# Side-chain requirements of an antibody Fv directed at a Butyrivibrio ferric uptake regulator

The starting design is an antibody Fv of 235 residues, modelled against a largely helical surface of a ferric uptake regulator family protein from Butyrivibrio. The target sequence may represent a single domain of that protein. All structures here are predictions, and each effect on binding is computed from the modelled interface rather than measured.

Target sequence: MSNEFVISLLKDKGFRITKQRKLIIDIILSSDGASCKEIYHKVSAKDKTVGSATVYRMIRLLEDIGVLKHVDMIALQGR

Starting design: VH: QVQLVQSGAEVKKPGSSVKVSCKASGYTFTKDLINWVRQAPGQGLEYLGIIDPDNGKANYNEKFKGRVTITADKSTSTAYMELSSLRSEDTAVYYCARESVFRSSSKYDGYVWGQGTMVTVSS VL: DVVMTQSPLSLPVTLGQPASISCRSSQSLLETDKVSTLYWFQQRPGQSPRRLIYQFFFRDSGVPDRFSGSGSGTDFTLKISRVEAEDVGVYYCMQELNDLGTFGQGTKLEIK

Numbering is sequential along each chain and follows no antibody scheme. Antibody residues are labelled heavy or light, and unlabelled residues belong to the target.

The Fv surrounds two target arginines with acidic side chains. Arg57 forms salt bridges with heavy Glu99 and light Glu96, while Arg60 pairs with heavy Asp109. Further bridges join heavy Lys31 to Asp72, heavy Asp54 to Lys37 and heavy Arg103 to Asp64. In the light chain, CDR-L1 lies along Arg16, Gln20 and Arg21, CDR-L2 covers the nonpolar Phe15 and Leu61, and CDR-L3 reaches Gly51, Ala53 and Thr54.

Each mutant is built on and compared with the best design so far, called the reference.

## 1. Heavy S100A

The heavy S100A mutant is level with the starting design by the score. Heavy Ser100, in CDR-H3, makes a backbone hydrogen bond to Arg60, whereas alanine only grazes that residue, and light Phe58 loses contact with Lys13. Neither interaction appears to contribute much, and the serine stays.

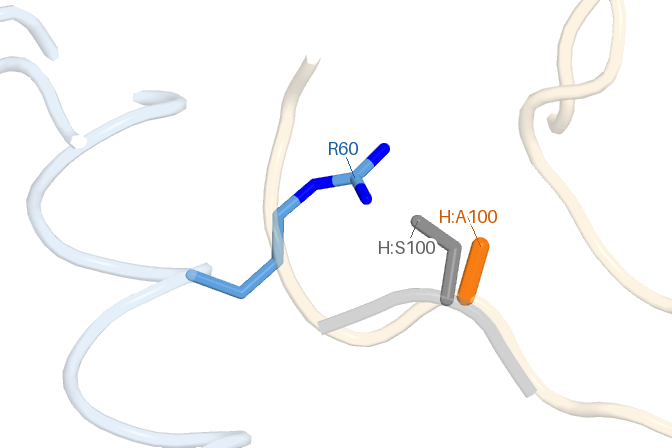
Heavy S100A beside Arg60, with the old side chain in gray, the new one in orange and target residues in blue. Each close-up shows one of several predicted models, with close polar atoms joined by dashes; the text follows the consensus of the predictions, so the two can differ.

## 2. Heavy V101Y

With heavy V101Y, predicted binding is essentially unchanged. Valine rests against Tyr56, and the larger tyrosine also reaches Ala53 and Arg57. Additional contacts form elsewhere with Lys37, Ala53 and Arg57, but CDR-L2 gives up some packing against Leu61 and Lys13. The gains and losses may cancel, and the change is not kept.

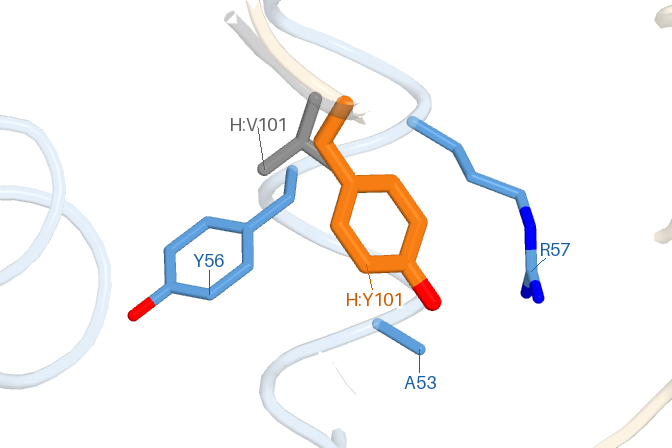
Heavy V101Y with target residues Ala53, Tyr56 and Arg57.

## 3. Heavy R103Y

Heavy R103Y is neither superior nor inferior by the score. The original arginine forms a salt bridge with Asp64 but also sits near the positive charge of Arg60. Tyrosine makes no lasting contact, so it plausibly removes an attraction and a repulsion together. The starting design remains the reference.

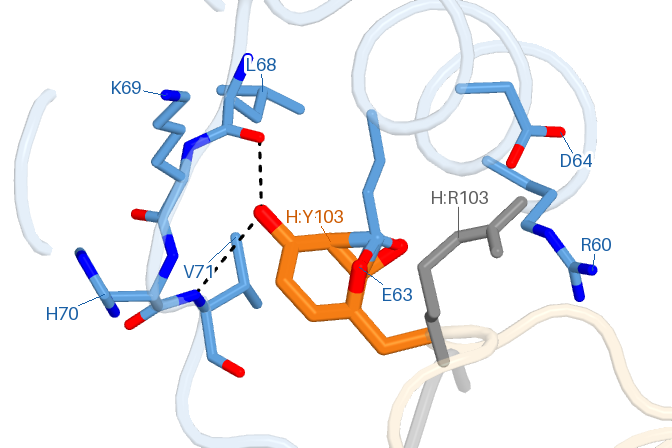
Heavy R103Y with the target surface around Arg60, Glu63, Asp64 and His70.

## 4. Light N98G

The light N98G mutant is expected to be a stronger binder and becomes the reference. Asparagine at this CDR-L3 position has no stable partner, whereas glycine hydrogen-bonds to Thr54 through its backbone. Having no side chain, glycine can adopt conformations that are costly for other residues, which may let the loop turn its main chain toward the target. Heavy Arg103 also gains packing against Arg60.

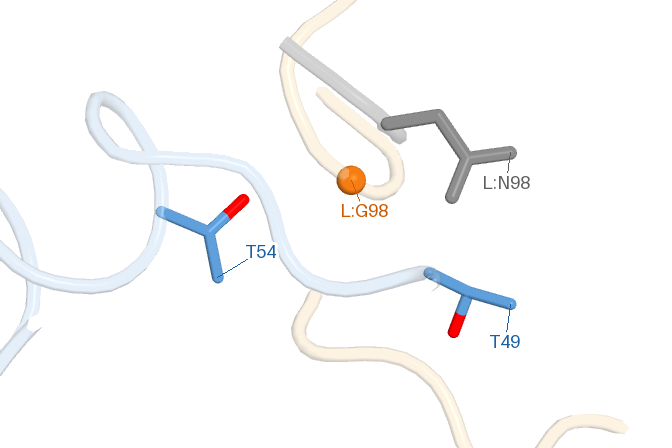
Light N98G with target residues Thr49 and Thr54.

## 5. Heavy F102R

Heavy F102R leaves the score about where it was. In the reference, this CDR-H3 phenylalanine lies against Cys36, Tyr56 and His70. Arginine keeps the His70 contact, makes a backbone hydrogen bond to Arg60 and bonds to the main chain of Val71. Polar contacts seem to compensate for the lost aromatic packing, and the change is not adopted.

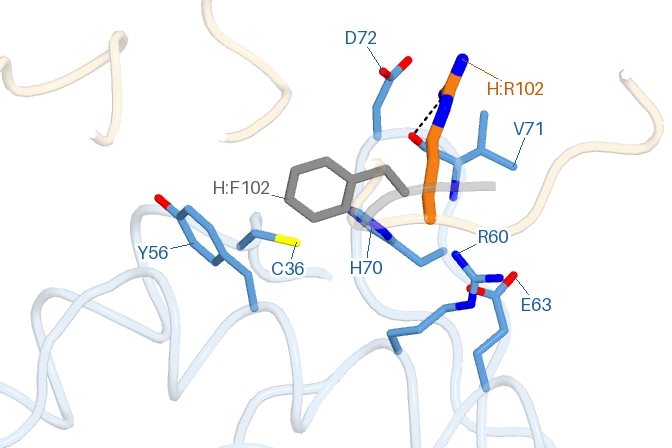
Heavy F102R among target residues including Cys36, Tyr56, Arg60, His70 and Val71.

## 6. Light D33H

The light D33H mutant is predicted to bind about as well as the reference, which is retained. Both residues make the same backbone hydrogen bonds to Thr18 and Gln20, while packing shifts from Lys19 to Gln20. This CDR-L1 position probably works through its main chain, which would explain why the negative charge is dispensable.

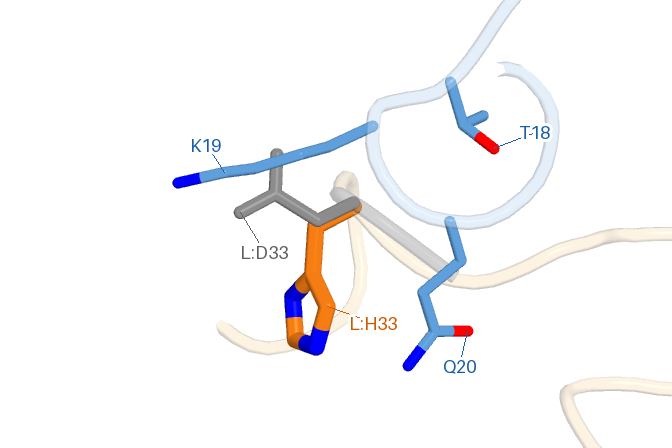
Light D33H alongside target residues Thr18, Lys19 and Gln20.

## 7. Heavy K57L + light V35R

Heavy K57L + light V35R is inferior by the score and is set aside. Heavy position 57 only brushes Tyr40, whether as lysine or leucine. Light Val35, however, fits against Gln20, Arg21 and Thr54 and makes a backbone hydrogen bond to Gln20. Arginine retains only glancing contacts, and the neighbouring light Asp33 loses its own bond to Gln20. A long cation beside Arg21 is the likelier cause, although the two changes are not tested separately.

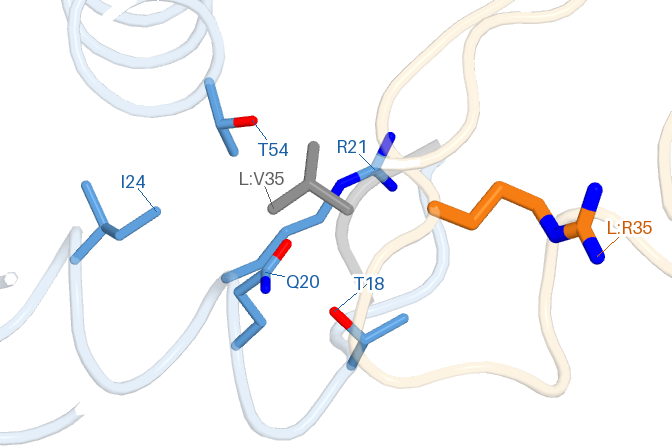
Light V35R with target residues Thr18, Gln20, Arg21, Ile24 and Thr54.

## 8. Light F58N

Light F58N is expected to give a weaker binder, so the phenylalanine stays. Its ring, in CDR-L2, lies against Leu61 and Asp64, whereas asparagine scarcely reaches Asp64 and loses Leu61 altogether. A small polar amide appears to be a poor substitute for a broad nonpolar surface on this face of the target helix.

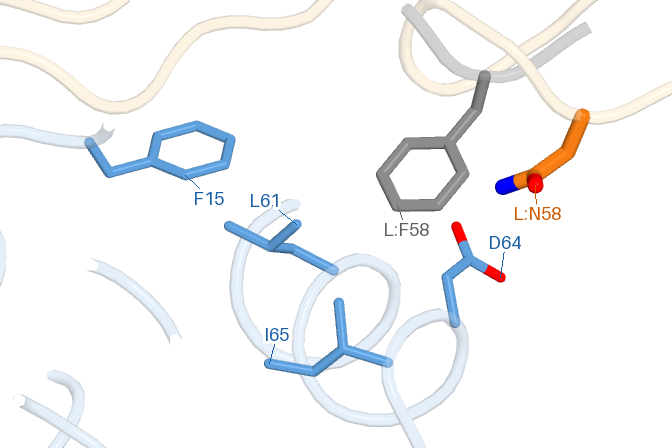
Light F58N with target residues Phe15, Leu61, Asp64 and Ile65.

## 9. Heavy E99F

By the score, heavy E99F is far inferior, and it is rejected. Glutamate at this CDR-H3 position forms a salt bridge with Arg57, which phenylalanine cannot do. The mutant cannot be placed reliably on the target, so its contacts are unknown. Loss of the charge pair, the bulk of the ring or both may be responsible.

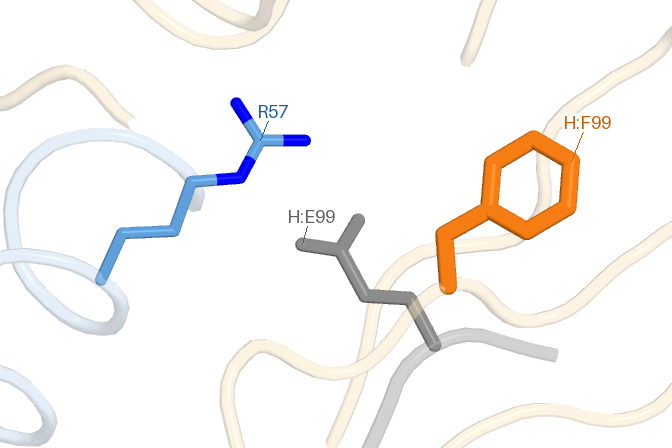
Heavy E99F near Arg57, with the mutant superimposed on the pose of the reference.

## 10. Light F56Y + light G98N

Light F56Y + light G98N is superior by the score and becomes the reference. Tyrosine lies against Phe15 just as phenylalanine does, while the restored asparagine gives up the backbone bond to Thr54. New hydrogen bonds appear elsewhere, from heavy Ser104 to the His70 main chain and from the light Leu29 backbone to Arg16. Because the second change undoes an earlier gain, the tyrosine is the probable source of the improvement, though its local contacts do not show why.

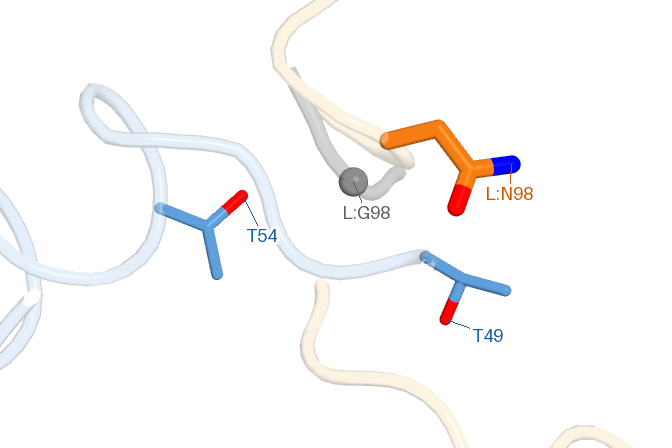
Light G98N with target residues Thr49 and Thr54.

## 11. Light N98G

Reintroducing light N98G yields what is expected to be a stronger binder. A marginal contact with Thr54 again becomes a backbone hydrogen bond. Light Ser72 also meets Gly14, while light Val35 loses its bond to Gln20. Glycine is thus favored with either aromatic residue at light position 56, and the new reference carries both light Tyr56 and light Gly98.

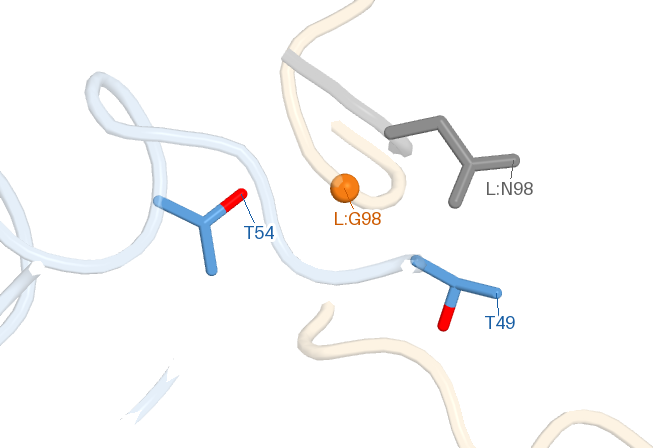
Light N98G shown near Thr49 and Thr54 of the target.

## 12. Heavy L33Q + heavy F102S

The heavy L33Q + heavy F102S mutant is expected to be a much weaker binder and is discarded. In CDR-H1, glutamine preserves the leucine's contact with Ala53 and adds a hydrogen bond to Ser52. In CDR-H3, serine loses all of the phenylalanine's packing against Cys36, Tyr56 and His70. Light Glu96 also ceases to pack against Arg57. The vacated surface around His70 is the most evident explanation, but a cost from the glutamine cannot be excluded.

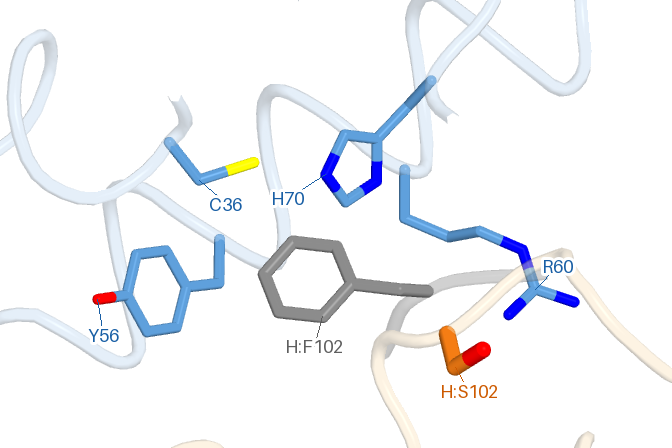
Heavy F102S with target residues Cys36, Tyr56, Arg60 and His70.

## 13. Heavy D109E + light Q55I

Heavy D109E + light Q55I is inferior to the reference by the score, and neither change is kept. The longer acid still pairs with Arg60. Isoleucine maintains the glutamine's packing against Phe15 and Leu61 but cannot reproduce its hydrogen bond to the Arg57 backbone. That missing bond may account for the decline, although the extra length of heavy Glu109 could also strain the fit.

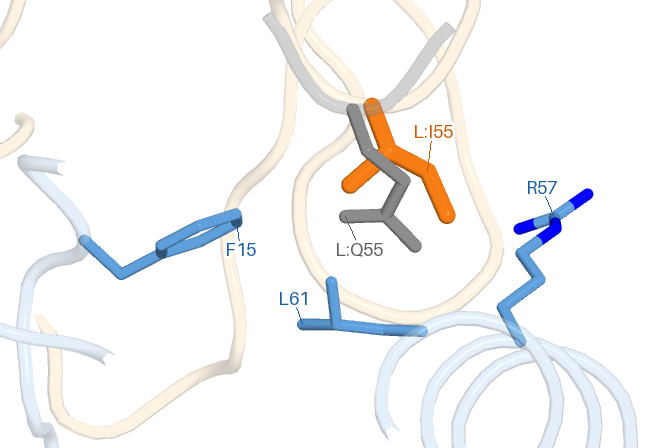
Light Q55I with target residues Phe15, Arg57 and Leu61.

## 14. Heavy F102R + light E96V

The combination heavy F102R + light E96V is superior by the score, and both changes enter the reference. Heavy Arg102 exchanges contacts with Cys36 and Tyr56 for packing against Val71 and a backbone hydrogen bond to Arg60, while keeping His70. Light Val96 gives up the glutamate's salt bridge and only skims Arg57. Nearby, the heavy Ser100 backbone bonds to Arg60, and heavy Arg103 no longer crowds that like charge.

Since heavy F102R alone is neutral in mutant 5, the gain may come from the valine or from the pair in this background. Arg57 still has heavy Glu99 as a partner, so a second acid may not repay the cost of shedding its water.

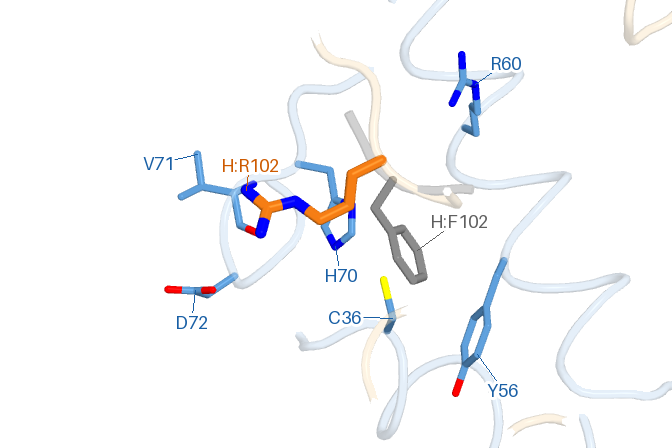
Heavy F102R with target residues Cys36, Tyr56, Arg60, His70, Val71 and Asp72.

## 15. Heavy E99D + heavy R102I

Heavy E99D + heavy R102I is expected to be a weaker binder and is not carried forward. The shorter aspartate preserves the salt bridge to Arg57, but isoleucine holds none of the arginine's contacts with Arg60, His70 and Val71. New contacts with Arg57 from heavy Val101, light Val96 and light Gly98 do not make up the difference. As in mutant 12, the decline accompanies disengagement of heavy position 102, though the second change again prevents firm attribution.

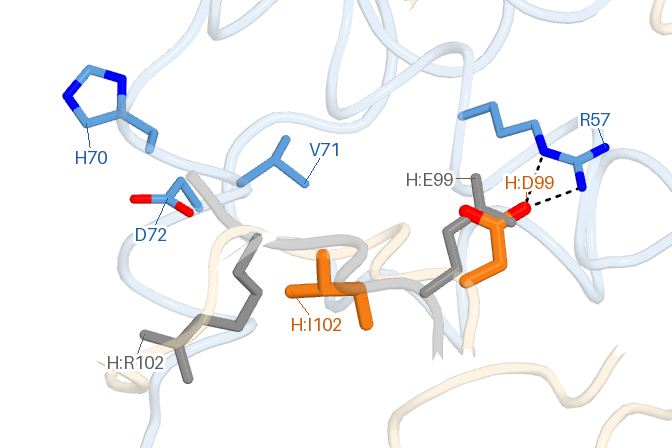
Heavy E99D + heavy R102I with target residues Arg57, His70, Val71 and Asp72.

## 16. Heavy S100A + heavy R102F

Heavy S100A + heavy R102F is comparable by the score, so the reference stands. Both positions lose their backbone hydrogen bonds to Arg60, and phenylalanine keeps His70 but not Val71. The result agrees with mutants 1 and 5, and adds to the suggestion that light Val96 matters to the gain in mutant 14.

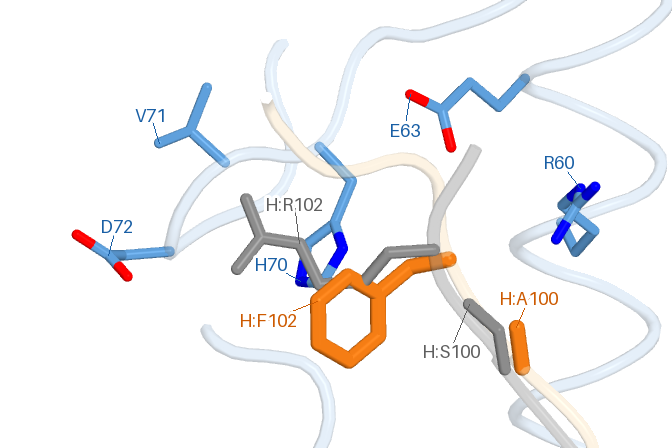
Heavy S100A + heavy R102F with target residues Arg60, Glu63, His70, Val71 and Asp72.

## The resulting design and the target's preferences

The best design is mutant 14, which differs from the start by heavy F102R + light F56Y + light E96V + light N98G. It is far superior to the starting design by the score, and its interface is predicted with confidence.

Final design: VH: QVQLVQSGAEVKKPGSSVKVSCKASGYTFTKDLINWVRQAPGQGLEYLGIIDPDNGKANYNEKFKGRVTITADKSTSTAYMELSSLRSEDTAVYYCARESVRRSSSKYDGYVWGQGTMVTVSS VL: DVVMTQSPLSLPVTLGQPASISCRSSQSLLETDKVSTLYWFQQRPGQSPRRLIYQYFFRDSGVPDRFSGSGSGTDFTLKISRVEAEDVGVYYCMQVLGDLGTFGQGTKLEIK

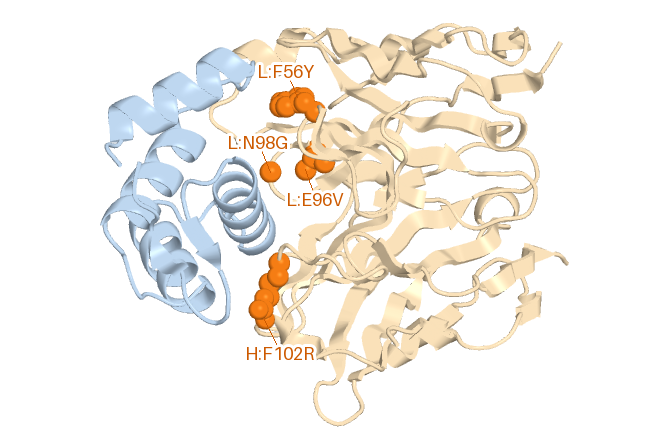
The whole final complex, with the target in pale blue, the Fv in pale orange and side chains that differ from the start as orange spheres.

The predictions favor an acidic partner for each central arginine: heavy Glu99 for Arg57 and heavy Asp109 for Arg60, although the latter is compared only with another acid. A second acid for Arg57 appears unnecessary, with valine serving at light position 96. Heavy position 102 seems to need a side chain that reaches His70, and phenylalanine and arginine do so about equally well.

Around Phe15 and Leu61, the favored light chain presents aromatic residues, light Tyr56 and light Phe58, next to the hydrogen-bonding light Gln55. It also has compact light Val35 against Gln20 and Arg21, and light Gly98 where the backbone meets Thr54. Heavy positions 100, 101 and 103 and light position 33 tolerate the changes tried without benefiting from them.

The predictions argue most directly against an aromatic residue in place of heavy Glu99 and a small polar one in place of light Phe58. Less certainly, because the evidence comes from paired changes, they disfavor a long cation at light position 35, loss of the amide at light position 55, and short side chains at heavy position 102.